Engineer: A phenylalanine on a loop of V-type ATP synthase subunit F, from Bacillota, marks the site for this nanobody.

The target sequence is MPKYKIAVIGDKDSILGFKTIGVDTYPVTSSEEALAVLKKLAASDCGVIFLTEELAGELEDVVNELNKRFLPAVVLIPNSKGTLGIGIDQIKKNVEKAIGADILFRKEG

The starting nanobody is QLQLVESGGGLVQAGGSMRLSCAASRNEILAEMGWHRQAPGKQRELVAKINVQGIYYADSVKGRFTISRDNTKNTVYLQMNSLKVEDTAVYYCAALSFEGLQLYWGQGTQVTVSS

A model of the two together, with the target as the first chain:
């Protein structure tokens, strides 16, 4: 079975810890760089692309267009507020909690 | 191994309504779920998907179809209203499991809209 990749795009401080849990990380410093990475990843075998919220504000139309495809799922995450200072287990739990909490919230809709 | 089980298909008159269901066999985190369809001789096309970011529809079904998800059952639904002959297809449930990042498909359910 082919496995899809999971990637994260964002500022270095927000995303670097994701590397420790097997997420492909793409540090960028601008929305223009983020757009270029998004286009590259959309043409690849990514199943999930995380994008930090600050960058996403200027890319809403692109994110909506990509989500009109079944893959990838483009999902916004908050910029880091200290999630990287604790250990690999806490980073993994925070990712699982963010995905789980958003899914649980959406279950009501 | 995750299995997706569709139900609810069948024969319906044009202008009618039908509701499809798709249940995942295990309670694992699904990054998204959705519905595709394939008419004879055509490529499979996305109908609707739901993930944590939102709900997305193909233009051809927008306003007529509604996707929803049951919080307690890991189940997705497709409510199809104002059905047209052009909606005739096999409808497939799909899910991307976050665990292992694998794409799963149901076996499909036939929807036939008669004039």
């Amino acid at each position: 079975m082919p496995k899809y990749k999971i990637a994260v795009i964002g500022d270095k401080d927000s995303i670097l810890g994701f590397k420790t849990i097997g997420v492909d990380t793409y540090p960028v410093t601008s929305s223009e760089e983020a757009l270029a990475v998004l286009k590259k990843l959309a043409a690849s075998d990514c199943g999930v692309i995380f994008l930090t919220e600050e960058l996403a504000g200027e890319l809403e139309d692109v994110v909506n267009e990509l989500n009109k495809r079944f893959l990838p799922a483009v999902v916004l995450i908050p910029n880091s507020k200290g999630t990287l200072g604790i250990g690999i287990d806490q980073i993994k739990k925070n990712v699982e909690k963010a995905i789980g909490a958003d899914i649980l919230f959406r279950k009501e809709g | 191994q995750l299995q997706l089980v569709e139900s609810g298909g069948g024969l319906v008159q044009a202008g009618g309504s039908m509701r499809l269901s798709c249940a995942a066999s295990r309670n694992e985190i699904l990054a998204e779920m959705g519905w595709h369809r394939q008419a004879p001789g055509k490529q499979r096309e996305l109908v609707a998907k739901i993930n944590v970011q939102g709900i997305y529809y193909a233009d051809s079904v927008k306003g007529r179809f509604t996707i929803s998800r049951d919080n307690t059952k890991n189940t997705v639904y497709l409510q199809m209203n104002s059905l047209k002959v052009e909606d005739t297809a096999v409808y497939y449930c799909a899910a991307l499991s976050f665990e292992g990042l694998q794409l799963y498909w149901g076996q499909g359910t036939q929807v036939t809209v008669s004039s």

How do they meet?

Analyst: Numbering each chain sequentially, the target's Phe70 is surrounded by binder residues Glu32, His36, Leu46, Lys49, Ala94 and Leu103. CDR2 also reaches the target's Asn67, Val75 and Leu76, while CDR3 lies along its Tyr4 to Ile6. All structures and binding effects here are computed predictions, not laboratory measurements. Each trial alters the parent sequence, meaning the best design so far, and only improvements carry forward.

Engineer: What does L96T do in CDR3?

Analyst: Predicted affinity decreases sharply. Leu96 rests against the target's Gly47 and Leu71, and with threonine the nanobody cannot be placed reliably. A shorter, more polar side chain probably fills that space poorly.

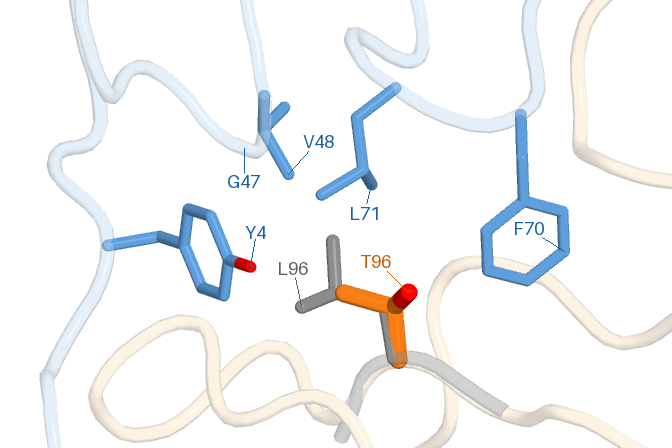
L96T overlaid on the parent pose near target Tyr4, Gly47 and Leu71, with the old side chain gray, the new one orange and target residues blue. Here and below, any dashes link polar atoms that lie close in one sampled model; the description keeps to bonds found in a majority of the models.

Engineer: And E99Q, in the same loop?

Analyst: Predicted binding is essentially unchanged. Glu99 has no consistent target contact, and glutamine only grazes the target's Ala98 and Ala101, so the charge seems to matter little.

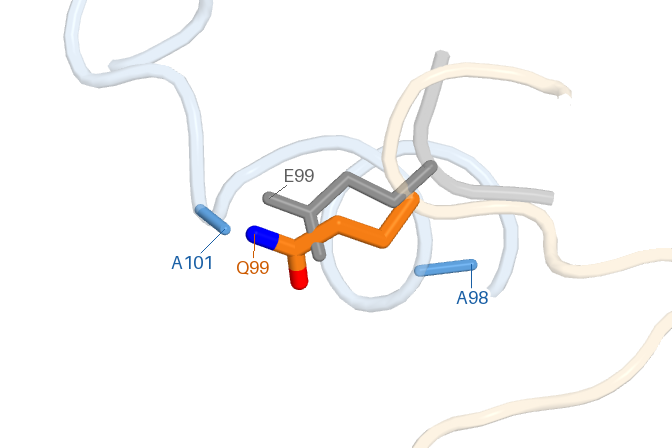
E99Q beside target Ala98 and Ala101.

Engineer: How does Y56V fare in CDR2?

Analyst: The modelled interaction gets much weaker. Tyr56 lies against the target's Asn67 and hydrogen-bonds to it, whereas valine yields no dependable complex. It may be too short to replace the ring.

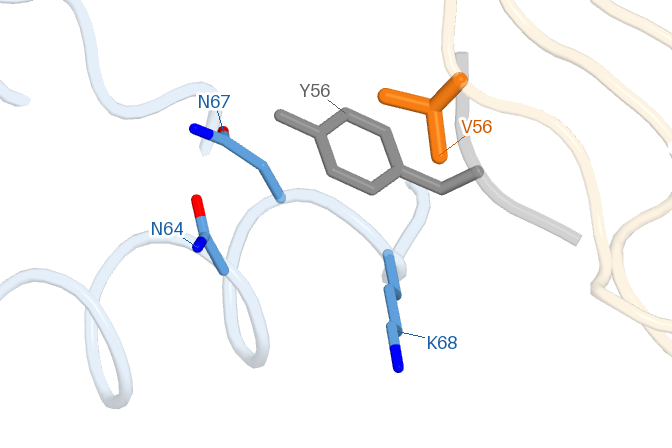
Y56V with target Asn64, Asn67 and Lys68.

Engineer: What about Y56Q?

Analyst: Predicted binding is greatly reduced, and the binding geometry is again uncertain. Glutamine can form hydrogen bonds, which suggests that polarity alone cannot replace tyrosine's broad surface against the target's Asn67.

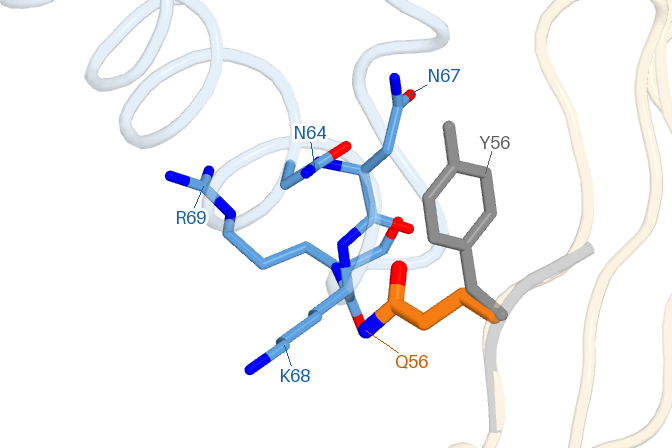
Y56Q overlaid on the parent pose near target Asn64, Asn67 and Lys68.

Engineer: What happens with E32R in CDR1?

Analyst: Predicted affinity decreases. Glu32 touches the target's Phe70, and arginine leaves no trustworthy arrangement to inspect. Its long, charged side chain may be hard to accommodate beside that ring.

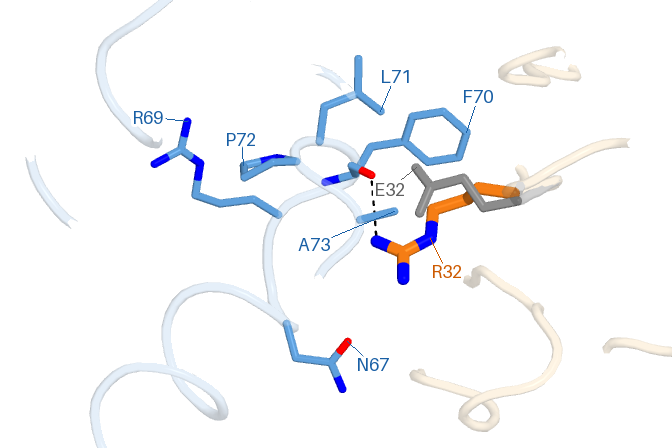
E32R near target Phe70, Leu71 and Ala73.

Engineer: Back in CDR2, what does Y56R give?

Analyst: A large decrease in predicted affinity. The nanobody has no well-defined placement, so length and hydrogen-bond donors apparently do not substitute for an aromatic ring at the target's Asn67.

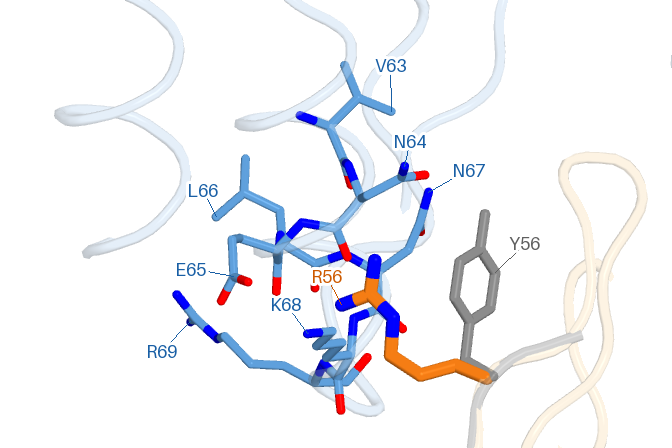
Y56R overlaid on the parent pose beside target Val63 through Arg69.

Engineer: How about E32V?

Analyst: Predicted binding is greatly improved, and this becomes the parent sequence. Val32 keeps the contact with the target's Phe70 and adds Ala73. Binder Tyr56 now touches target Lys68, and binder Leu96 reaches target Tyr4. The gain comes despite lost hydrogen bonds, from binder Lys49 and Tyr56 to target Asn67 and from Lys49 to the target's Pro72 backbone. A compact hydrophobic group probably suits this nonpolar spot better than a carboxylate, which is costly to remove from water.

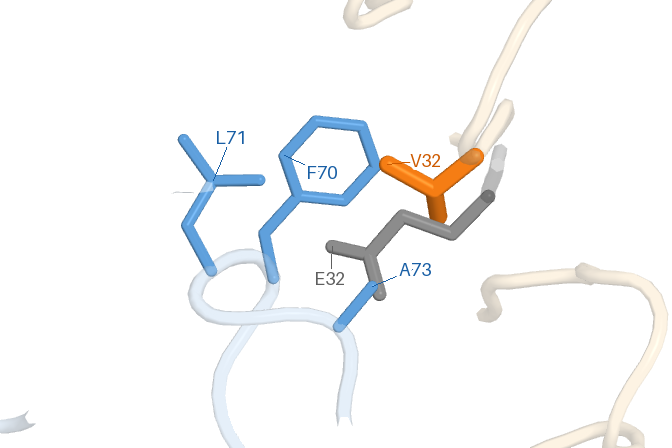
E32V with target Phe70, Leu71 and Ala73.

Engineer: On that parent, what does L103P do in CDR3?

Analyst: The modelled interaction gets weaker. Leu103 touches the target's Tyr4, Phe70 and Leu71, but proline retains only Tyr4, and binder Leu96 loses its own Tyr4 contact. Proline likely lacks the reach, and it also constrains the backbone.

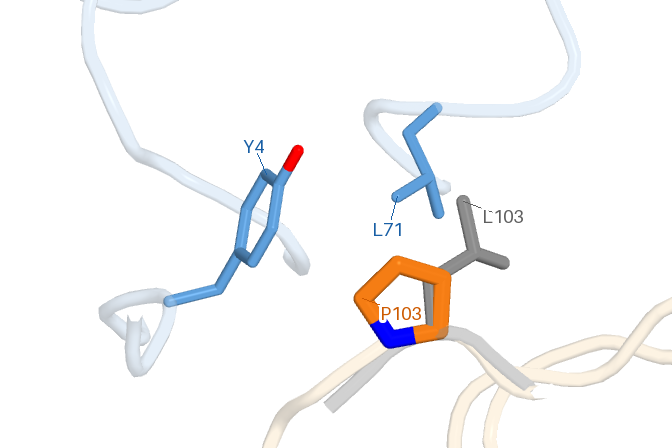
L103P near target Tyr4 and Leu71, with the parent overlaid on the new pose.

Engineer: And I29T in CDR1?

Analyst: Predicted affinity stays about level. Ile29 contacts the target's Ala101 and Ile103, while threonine just brushes its Lys97. Binder Phe98 gains target Phe50, but binder Gln53 loses its hydrogen bond to target Leu76, and binder Leu101 its packing against target Tyr4. These shifts may offset one another.

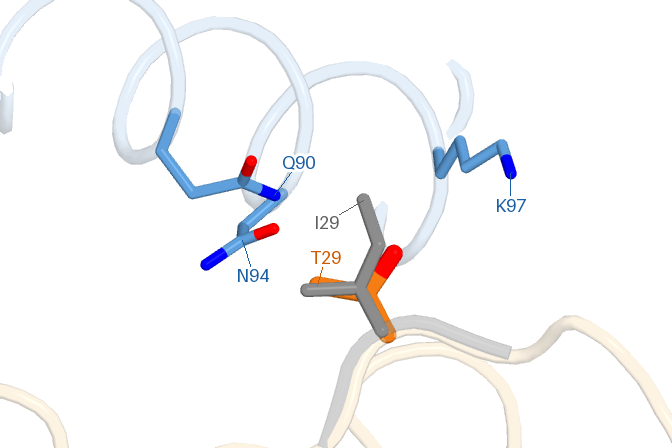
I29T near target Gln90, Asn94 and Lys97, with the parent overlaid on the new pose.

Engineer: What comes of V32M?

Analyst: Predicted affinity decreases steeply. Methionine touches the target's Phe70 and Ala73 just as valine does, so the contacts alone don't explain it. The longer, more flexible chain may fit less well.

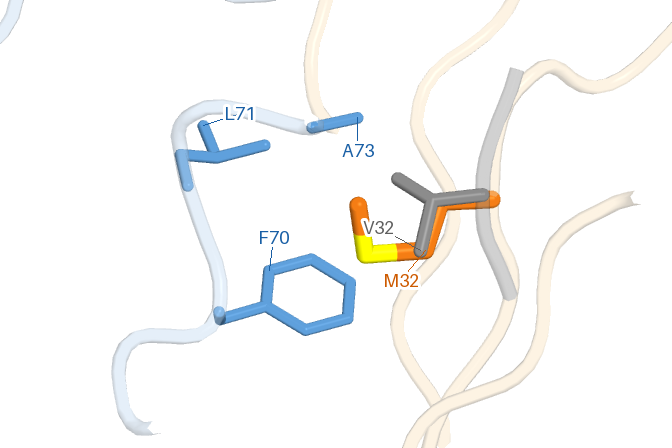
V32M beside target Phe70, Leu71 and Ala73.

Engineer: How does the L103F trial turn out?

Analyst: Predicted binding is reduced. Phenylalanine keeps leucine's contacts with the target's Tyr4, Phe70 and Leu71, and binder Leu101 adds target Lys5. No lost contact accounts for the result, though a rigid ring might match this space less closely.

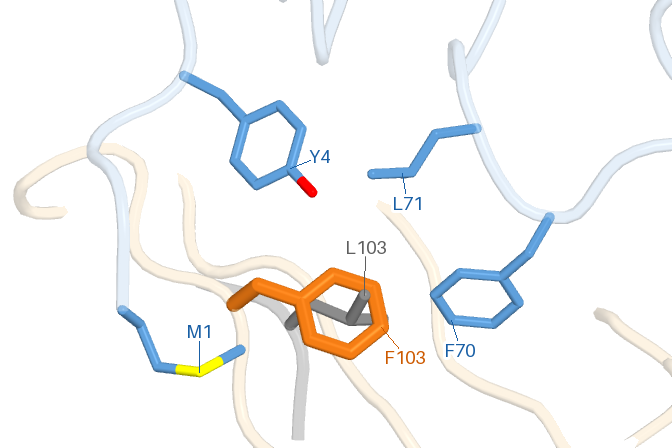
L103F with target Met1, Tyr4, Phe70 and Leu71.

Engineer: What about Y56W?

Analyst: The modelled interaction is about as strong as before, so tyrosine stays. Tryptophan keeps the target's Asn67 but loses Lys68, while binder Tyr104 picks up target Met1. Together with the valine, glutamine and arginine results on the earlier parent, this suggests that a large aromatic face is what matters.

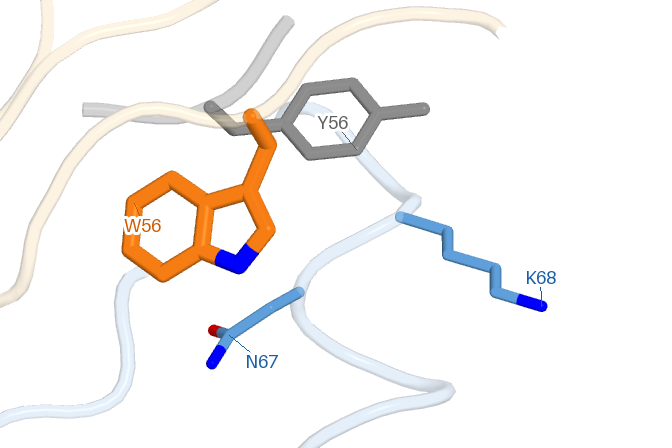
Y56W beside target Asn67 and Lys68.

Engineer: And V32F?

Analyst: Predicted binding is severely reduced. Valine's fit against the target's Phe70 and Ala73 gives way to an unreliable placement. As with methionine, being hydrophobic seems insufficient when the side chain is too large.

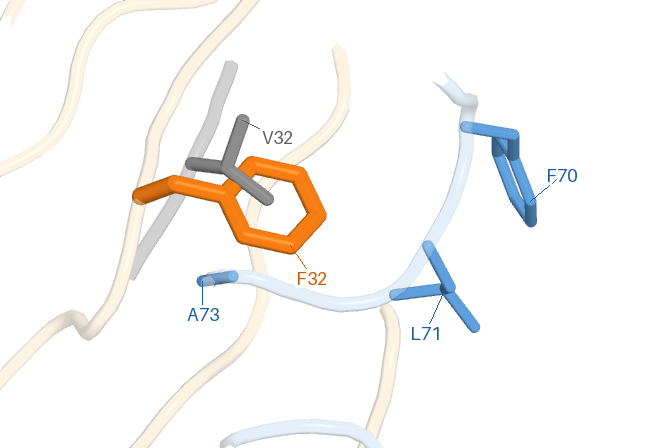
V32F near target Phe70, Leu71 and Ala73.

Engineer: What does A94V do at the base of CDR3?

Analyst: It leaves predicted affinity much the same. Either residue touches the target's Phe70, and binder Leu101 loses its packing against target Tyr4. The extra bulk appears tolerated without adding anything.

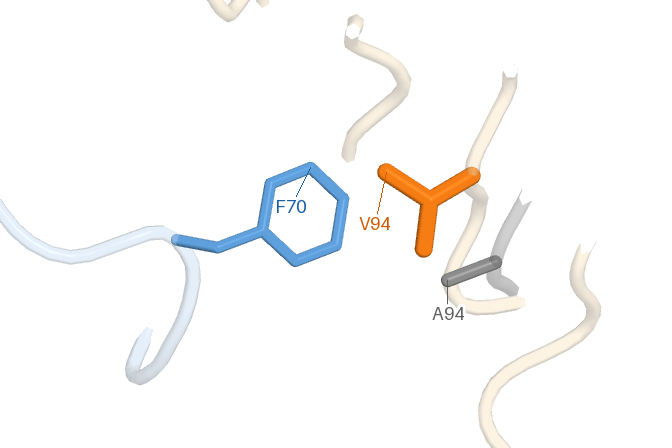
A94V beside target Phe70.

Engineer: What is the effect of G54L in CDR2?

Analyst: Predicted affinity increases, and the mutation joins E32V in the parent sequence. Gly54 has no persistent contact, whereas leucine lies against the target's Asn67 and Val74. Hydrogen bonds also appear from binder Lys49 and the Ile55 backbone to target Asn67, and from binder Asn51 to the target's Val74 backbone, although binder Leu103 loses target Tyr4. Leucine plausibly fills a gap between helix and strand, settling its neighbours into place.

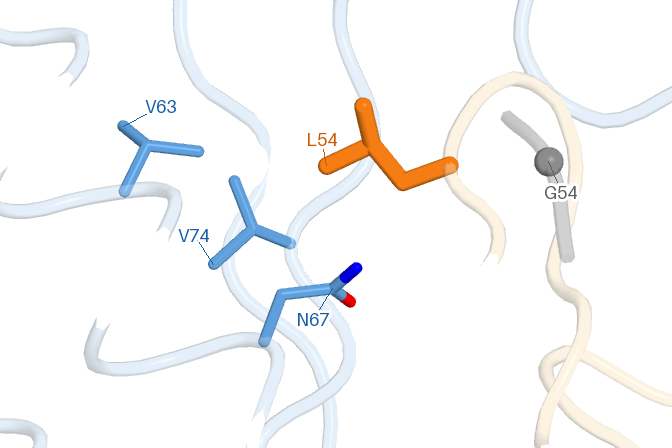
G54L with target Val63, Asn67 and Val74.

Engineer: And Q53N, next door?

Analyst: There is no real change in predicted binding. The shorter amide still touches the target's Leu76 and hydrogen-bonds to its backbone, so either length seems to serve, though binder Val52 loses target Val75.

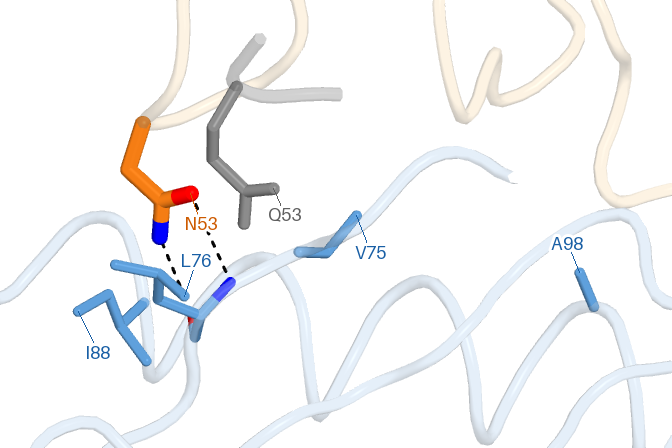
Q53N near target Val75 and Leu76.

Engineer: How does F98M fare in CDR3?

Analyst: Predicted affinity holds roughly steady. Phe98 sits among the target's Ile6, Val48, Phe50 and Ile99, while methionine contacts only its Ala98. The contacts don't explain why leaving that hydrophobic cluster costs so little.

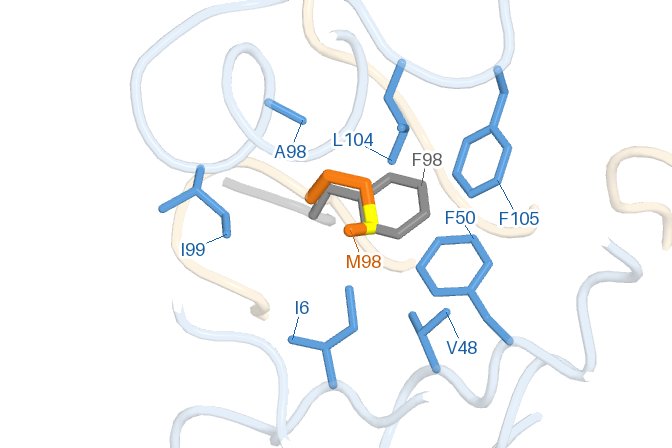
F98M with target Ile6, Val48, Phe50, Ala98 and Ile99.

Engineer: What about G100D in that loop?

Analyst: Predicted binding is effectively unchanged. Both residues merely skim the target's Lys3, and binder Leu103 regains target Tyr4. The added negative charge is probably too peripheral to benefit from the lysine.

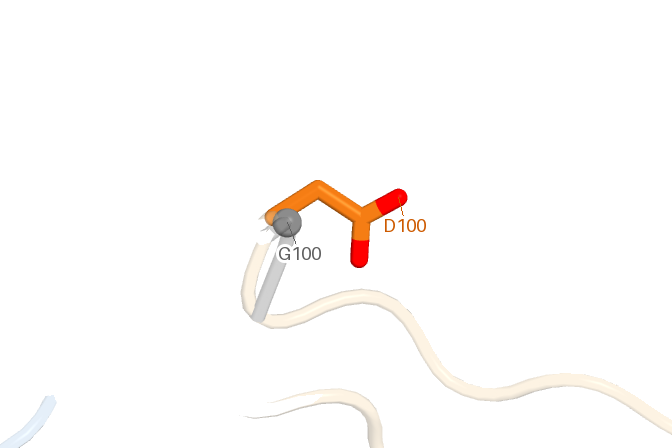
G100D, with no target residue close enough to be drawn.

Engineer: And V52I in CDR2?

Analyst: The modelled interaction keeps about the same strength. Val52 touches the target's Val75, Ala98 and Ile99, and isoleucine retains just Ile99. The exact packing here may be forgiving.

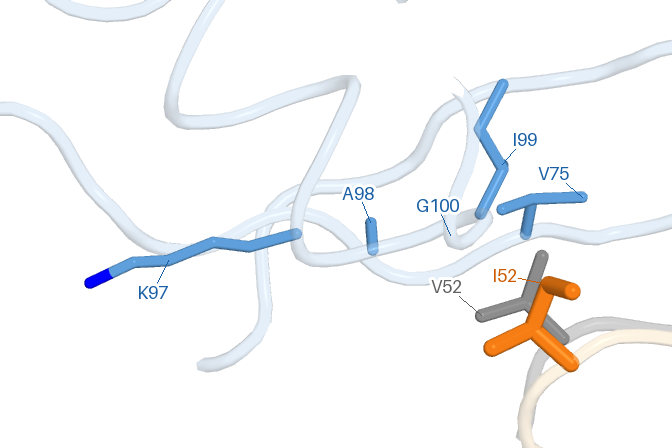
V52I near target Val75, Ala98 and Ile99.

Engineer: Which design comes out best overall?

Analyst: E32V/G54L, whose predicted binding is greatly improved over the start, with moderate confidence in the modelled interface.

Its sequence is QLQLVESGGGLVQAGGSMRLSCAASRNEILAVMGWHRQAPGKQRELVAKINVQLIYYADSVKGRFTISRDNTKNTVYLQMNSLKVEDTAVYYCAALSFEGLQLYWGQGTQVTVSS

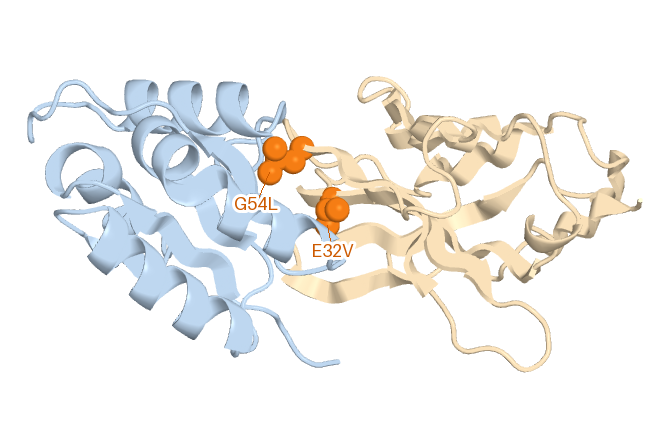
The whole final complex, with the target pale blue, the binder pale orange and the E32V/G54L side chains as orange spheres.

Engineer: So what does this target want from a binder?

Analyst: The predictions favor a closely fitted, largely nonpolar pocket around the target's Phe70, built from binder Val32, His36, Leu46, Lys49, Ala94 and Leu103. Position 32 does best with compact valine, and 103 with leucine. Nearby, binder Leu96 covers target Gly47 and Leu71, and binder Leu101 pairs backbones with target Tyr4.

Around the target's Asn67, they favor a large aromatic at binder position 56 and leucine at 54, accompanied by CDR2 hydrogen bonds to Asn67 and to the backbone of the target's Val74 and Leu76.

They argue against charged or bulky residues at binder position 32, threonine at 96, proline or phenylalanine at 103, and removing the ring at 56. The mutations tried at 29, 52, 53, 94, 98, 99 and 100 leave predicted affinity about where it is.